# Antibody substitutions against ribonuclease VapC

The target is the bacterial ribonuclease VapC: MTVFLDTNLLVYAQSRDAKSETARQIILEGGVISVQVLNEFTSVLRRKFSMTWDELAEALDDVRTALDTIRPIDLETHSAAVELAREHGLNFYDALIVAAALEAGCDQLLTEDMQAGRRINGLAIVNPFRR

The starting antibody Fv, numbered sequentially along each chain, is: VH: QVQLQQSDAELVKPGASVKISCKASGYTFTSYAIHWVKQKPEQGLEWIGYIIIGNKKTKYNEKFKGKATLTADKSSSTAYMQLNSLTSEDSAVYFCKMEDFDYWGQGTTLTVSS VL: DIVMTQSQKFMSTSLGNRVSVTCKASQNVYDLLAWFQQKPGQSPKTLIYSIDERHSGVPDRFTGSGSGTDFTLTINNVQSEDLAEYFCQQGLFDPLTFGGGTKLEIK

Backbone model:
């Protein structure tokens, strides 16, 4: 079973609440992300957490150490995302994450968003915080 | 308007094969998966598998591997399920279903009779 | 395989009553839990997805609830058109699996 992680899981792992513990456990079990997830993570840590570049470098190193698989985004991924957004009613950046998960052959995408509880082309979209 | 139209009821002999069709209209056929579901009289529903139309990738319930083969013809917007080596246990109503939305075919009754 | 158990095979009620159909999963299925309605001679129809989200066109009197492994479909103010069989289904792991069904009868 291969699991793709949404940006918010990485962000929650940096905070100090109940979702943080769940997010850290998920990351320790491993999974797949894309460079787009890293880009969004970096932006959130700079903009909303006001991390210094030294603090951010440490957080990025932790993610890279925990998650061995970080996939690129190319024109094929972009084209698939446009189709997913149009046909499945996803906003574009969510569709890009779904496209990357499908290209990686993932069975599940873990996210709090994207109308979790759906299946898209065999990919189960799961909210791991729904208990 | 989304529609999945299945082929007519079949009456077949044991040992034969049958191919049930599911013709899609009203949506972009290649953008979705089609699931197949079995229902025996007075029984529950049993998932057979799906086919992702865009790349024709399939996944099967282990119980139906070797029994069922899922295919699709993109040009006619039609998904197919072939059932092989028919026995009386294969007598059932078979449904096709679009994965992401609640659109079901009307069902195809298969009767396997000596 | 994830086993979905509907312990009540038959339920009988009167018009206007409230009934609850239960479903138990053999392990956590998170939000990948749906409820289907099937009237005699018809295809199944989705009532509820993601535990508690009503599908388009489903009356308010149908509500879903539960978490983890224990789920409930509640039908308030039962109407004559609600005579049907009700199935739960998990969509988290392949093979996708259905509960055994609960037939709702009036009288």
């Amino acid at each position: 079973m291969t699991v793709f992680l949404d940006t918010n899981l990485l962000v929650y792992a940096q905070s100090r609440d109940a979702k943080s513990e769940t997010a850290r456990q998920i990351i320790l079990e491993g999974g797949v992300i894309s460079v787009q997830v890293l880009n969004e993570f970096t932006s959130v840590l700079r903009r909303k957490f006001s991390m210094t570049w030294d603090e951010l470098a440490e957080a990025l190193d932790d993610v890279r150490t925990a998650l061995d698989t970080i996939r690129p985004i190319d024109l094929e991924t972009h084209s698939a995302a446009v189709e997913l957004a149009r046909e499945h009613g996803l906003n574009f950046y969510d569709a890009l994450i779904v496209a990357a998960a499908l290209e990686a052959g993932c069975d599940q995408l873990l996210t709090e968003d994207m109308q979790a509880g759906r299946r898209i082309n065999g990919l189960a979209i799961v909210n791991p915080f729904r208990r | 308007q989304v529609q999945l139209q299945q082929s007519d009821a079949e009456l077949v002999k044991p040992g034969a094969s049958v191919k049930i069709s599911c013709k899609a209209s009203g949506y972009t056929f290649t953008s979705y998966a089609i699931h197949w579901v079995k229902q025996k009289p007075e029984q529950g529903l049993e998932w057979i598998g799906y086919i992702i139309i865009g790349n024709k990738k399939t996944k099967y319930n282990e119980k139906f591997k070797g029994k069922a083969t899922l295919t699709a013809d993109k040009s006619s917007s039609t998904a197919y399920m072939q059932l092989n080596s028919l026995t009386s246990e294969d007598s059932a109503v078979y449904f096709c279903k679009m994965e992401d939305f609640d659109y079901w075919g009307q069902g195809t009754t298969l009767t396997v009779s000596s | 395989d994830i086993v979905m158990t509907q312990s009540q095979k038959f339920m009988s009620t009167s018009l206007g009553n409230r009934v609850s159909v239960t479903c138990k999963a053999s392990q956590n299925v998170y939000d990948l839990l749906a409820w289907f309605q099937q009237k005699p001679g018809q295809s199944p129809k989705t009532l509820i997805y993601s535990i508690d989200e009503r599908h388009s066109g489903v009356p308010d009197r149908f509500t879903g609830s539960g978490s983890g492994t224990d789920f409930t479909l509640t039908i308030n103010n039962v109407q004559s058109e609600d005579l049907a069989e009700y199935f739960c289904q998990q969509g988290l792991f392949d093979p996708l699996t259905f509960g055994g069904g609960t037939k709702l009868e009036i009288k």

All structures and outcomes here are computed predictions, untested by experiment.

## Light S50->W and D52->S

Light S50->W with D52->S vs. the starting design, our first running best: predicted to be weaker. In CDR-L2, S50 hydrogen-bonds to target A116 and R130, while D52 forms a salt bridge with R130. The tryptophan exchanges those hydrogen bonds for one to target G117 and rests against Q115, G117 and R118. S52 finds no lasting partner. Either substitution could be responsible.

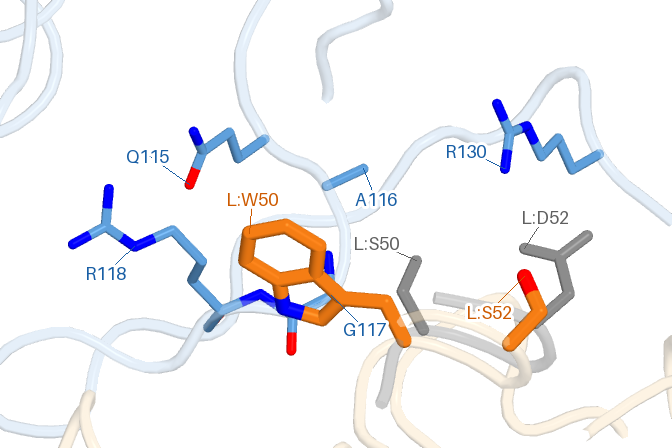
Light S50->W and D52->S, old side chains gray and new ones orange, with target A116, G117, R118 and R130 in blue. In every panel, a dashed line is a polar contact in that particular model; some don't hold up in repeat predictions, and the text doesn't count them.

## Light L32->R

Light L32->R is likely detrimental to binding, relative to the running best. This CDR-L1 leucine lies against target G117, R118 and V126. Arginine adds backbone hydrogen bonds but brings positive charge close to target R119, and repulsion plausibly outweighs the gain.

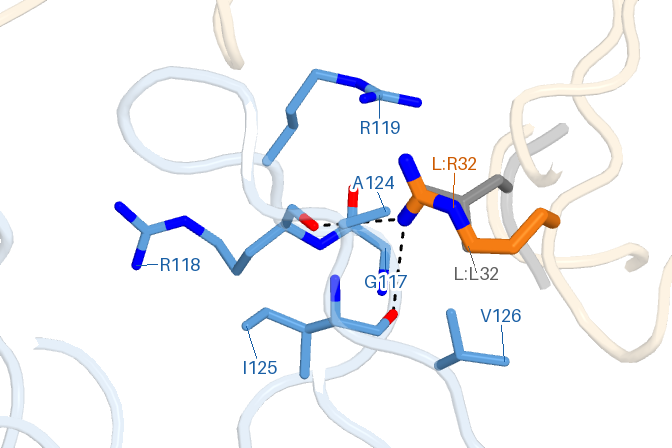
Light L32->R with target G117, R118, R119 and V126.

## Heavy E99->N and D100->P

When heavy E99->N and D100->P enter the running best, predicted binding declines sharply. These CDR-H3 acids pair with target R119 and R118, respectively. E99 also hydrogen-bonds to the backbone of target N121 and G122, and D100 to H88. The variant removes both charges and adds a proline that restricts the loop. Its placement on the target is too uncertain to read new contacts.

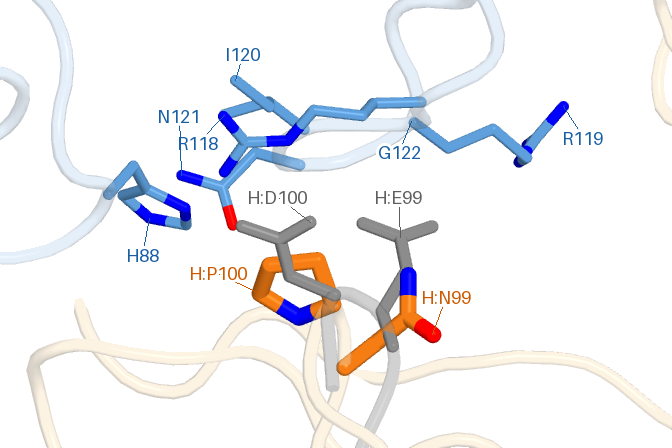
Heavy E99->N and D100->P, overlaid on the earlier design's pose, with target H88, R118, R119 and N121.

## Heavy E99->Y and light N28->E

Against the running best, heavy E99->Y with light N28->E likely loses on binding by a wide margin. Tyrosine keeps none of the glutamate's contacts. Light position 28, in CDR-L1, only grazes the target's C-terminal end with either residue. The lost R119 salt bridge and backbone hydrogen bonds are the likelier cause, though the substitutions are not tested separately.

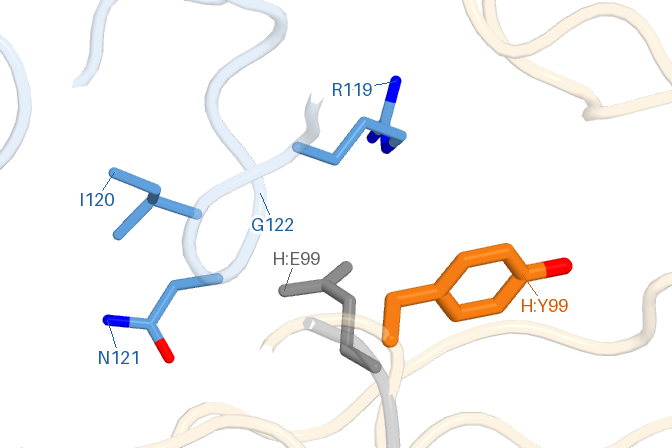
Heavy E99->Y with target R119, N121 and G122.

## Heavy T28->N and S31->D

Heavy T28->N with S31->D vs. the running best: weaker in the prediction. In CDR-H1, T28 and S31 hydrogen-bond to E87 and E83 on a target helix. Both bonds disappear, and D31 puts negative charge beside those glutamates. This acidic patch seems to prefer hydroxyl donors to another acid.

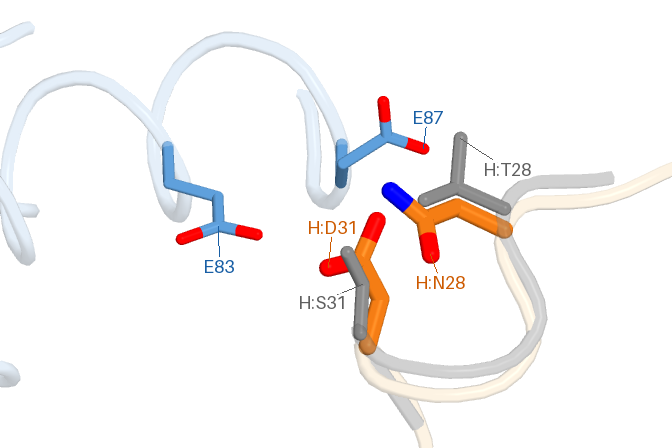
Heavy T28->N and S31->D with target E83 and E87.

## Heavy E99->N and light G91->D

Heavy E99->N with light G91->D is likely very detrimental to binding, relative to the running best. N99 only brushes target R119. In CDR-L3, D91 keeps the glycine's backbone hydrogen bond to R119 and adds a salt bridge, but heavy D100 loses its bonds to target H88 and R118. Supplying the charge from this new position apparently cannot replace the original arrangement.

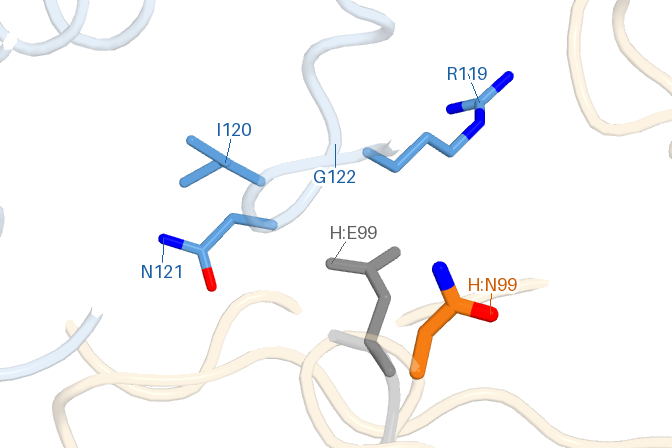
Heavy E99->N with target R119, N121 and G122.

## Light D94->L

When light D94->L is introduced into the running best, predicted binding improves. The CDR-L3 aspartate forms a salt bridge with target R119, which leucine scarcely reaches, so the contacts do not explain the gain. Perhaps, with heavy E99 already paired to R119, a second acid does not repay the cost of shedding its water. This variant becomes the running best.

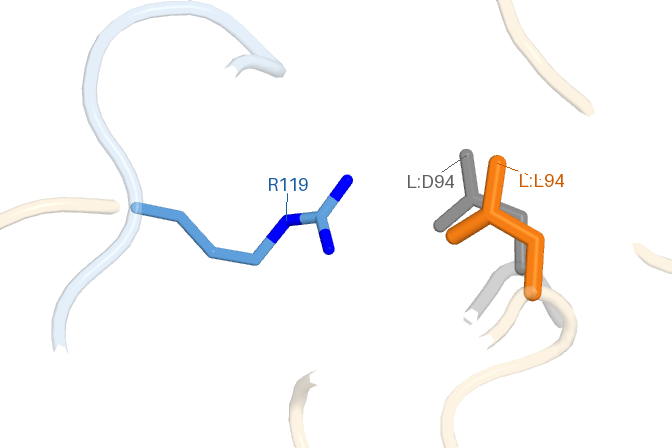
Light D94->L with target R119.

## Heavy I52->Q

Against the running best, heavy I52->Q likely ties on binding. The CDR-H2 isoleucine rests on target N121. Glutamine does too, and adds a hydrogen bond to its backbone, while a few contacts elsewhere come and go. A new hydrogen bond may gain little when it replaces one to water. I52 stays.

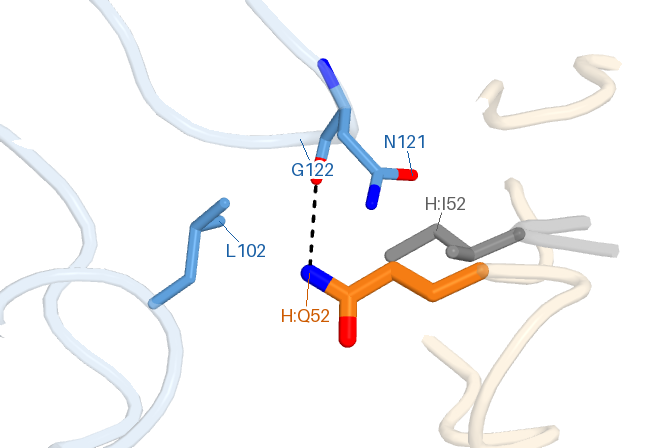
Heavy I52->Q with target N121 and G122.

## Light D52->S

Light D52->S vs. the running best: predicted to be about equivalent. The salt bridge to target R130 goes and serine makes no replacement, so that pairing appears dispensable. This suggests that tryptophan at light 50 caused the first variant's decline, although the background now includes light L94. The running best is unchanged.

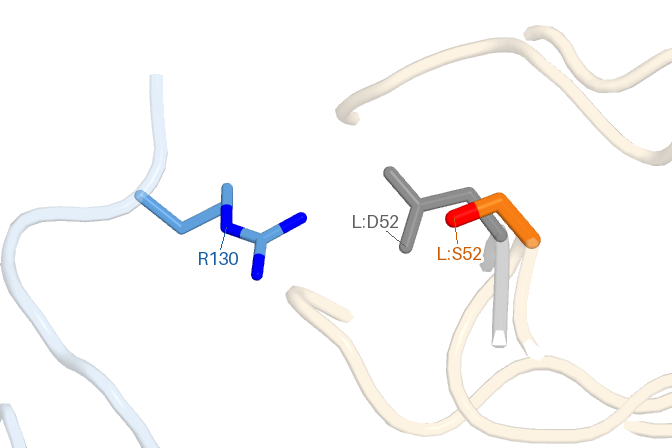
Light D52->S with target R130.

## Light L94->V

Light L94->V is likely neutral for binding, relative to the running best. Both side chains make only glancing contact with target R119. The tie suggests that the earlier gain owes more to removing aspartate than to leucine's particular shape. L94 is kept.

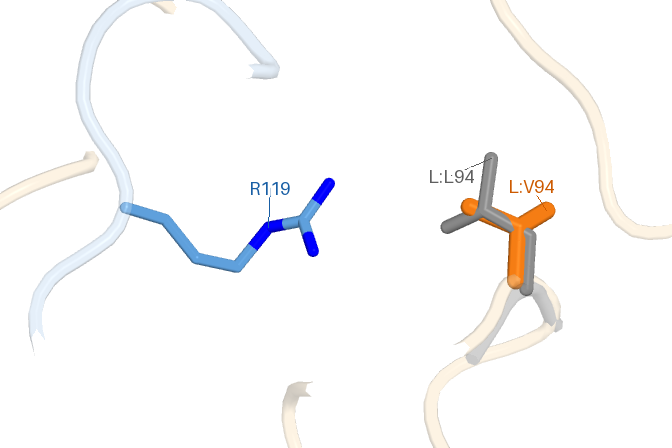
Light L94->V with target R119.

## Light L96->V

When light L96->V is introduced into the running best, modelled binding declines. This CDR-L3 leucine presses against target R119, but valine, one carbon shorter, loses touch. The salt bridge from heavy E99 also disappears, so L96 may hold the arginine in position for it.

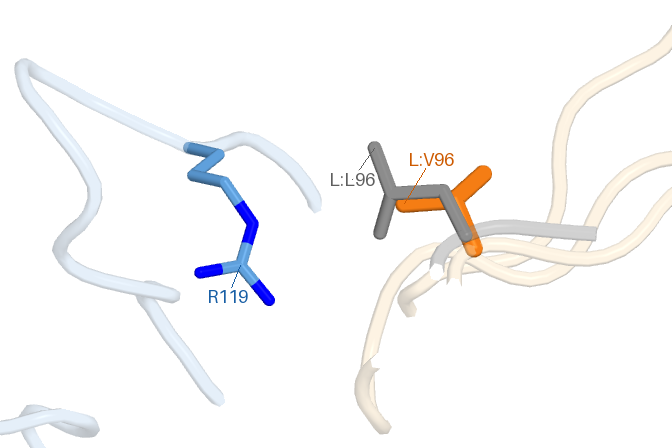
Light L96->V with target R119.

## Heavy D100->N and light S50->M

Against the running best, heavy D100->N with light S50->M likely loses on binding. N100 lies against target R118 and R119 but lacks the aspartate's R118 salt bridge and H88 hydrogen bond. M50 touches target A116 and G117 without serine's hydrogen bonds. Heavy E99 loses its salt bridge too. Nonspecific contact seems a poor exchange for these polar bonds, though the substitutions' shares are unknown.

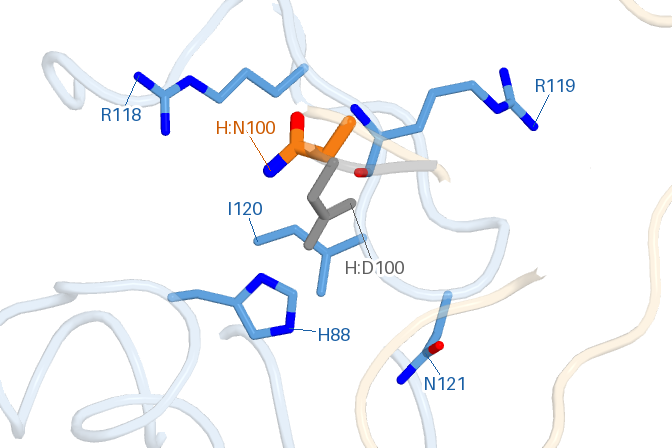
Heavy D100->N with target H88, R118 and R119.

## Heavy E99->T

Heavy E99->T vs. the running best: predicted to be much weaker. Short, uncharged threonine only skims target R119 and N121, losing the salt bridge and both backbone hydrogen bonds. This substitution isolates position 99, and together with the asparagine and tyrosine variants it suggests a need for glutamate's combination of charge and reach.

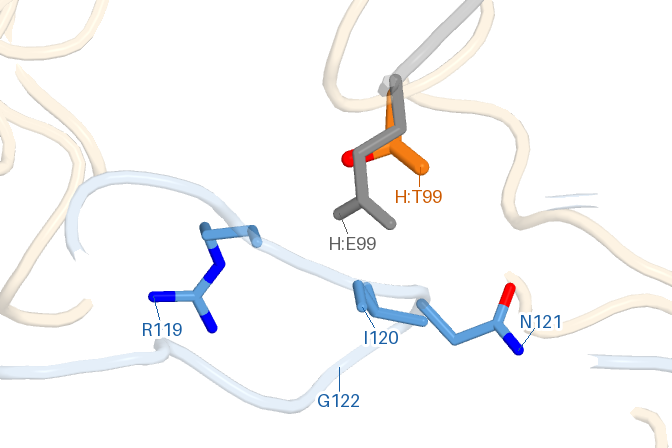
Heavy E99->T with target R119, N121 and G122.

## Light D52->S and F93->E

Light D52->S with F93->E is likely beneficial for binding, relative to the running best. S52 again gives up target R130, which now pairs with light D31. In CDR-L3, F93 only grazes target Q108, and E93 only grazes Q108 and M1. Since D52->S alone ties, the gain points to E93 or the combination. The direct contacts do not explain it, though glutamate may suit a largely exposed position better. Both substitutions are kept.

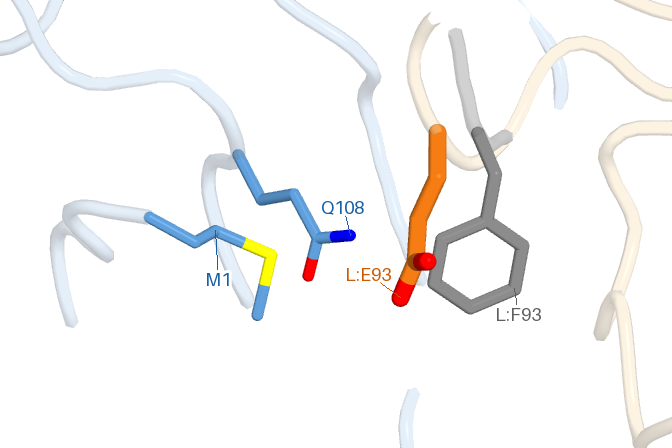
Light F93->E with target M1 and Q108.

## The final design

The best design carries light D52->S, F93->E and D94->L. It has a confidently modelled interface and is predicted to bind far better than the start.

Its sequence is: VH: QVQLQQSDAELVKPGASVKISCKASGYTFTSYAIHWVKQKPEQGLEWIGYIIIGNKKTKYNEKFKGKATLTADKSSSTAYMQLNSLTSEDSAVYFCKMEDFDYWGQGTTLTVSS VL: DIVMTQSQKFMSTSLGNRVSVTCKASQNVYDLLAWFQQKPGQSPKTLIYSISERHSGVPDRFTGSGSGTDFTLTINNVQSEDLAEYFCQQGLELPLTFGGGTKLEIK

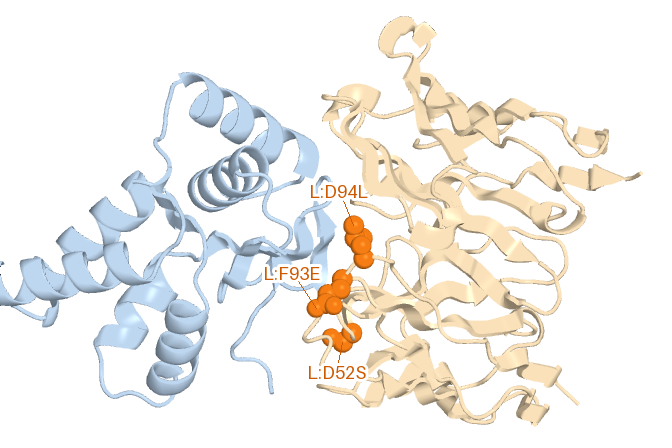
The whole final complex, with the target pale blue, the binder pale orange and the side chains that differ from the start as orange spheres.

## What VapC wants from a binder

The predictions favor an interface centered on target R118 through G122. Heavy 99 needs glutamate to engage R119 and the nearby backbone, with leucine at light 96 supporting that arginine. Aspartate at heavy 100, linking target R118 and H88, and a small serine at light 50 also look worth keeping, though both were changed only in pairs. Target E83 and E87 appear to suit hydroxyls at heavy 28 and 31.

At the margins, the predictions favor leucine or valine at light 94 and glutamate at light 93 alongside serine at light 52, while heavy 52 accepts isoleucine or glutamine. They disfavor arginine at light 32, bulk at light 50 and an acid at heavy 31. Extra acids around target R119 deserve caution too: a salt bridge alone does not guarantee better predicted binding.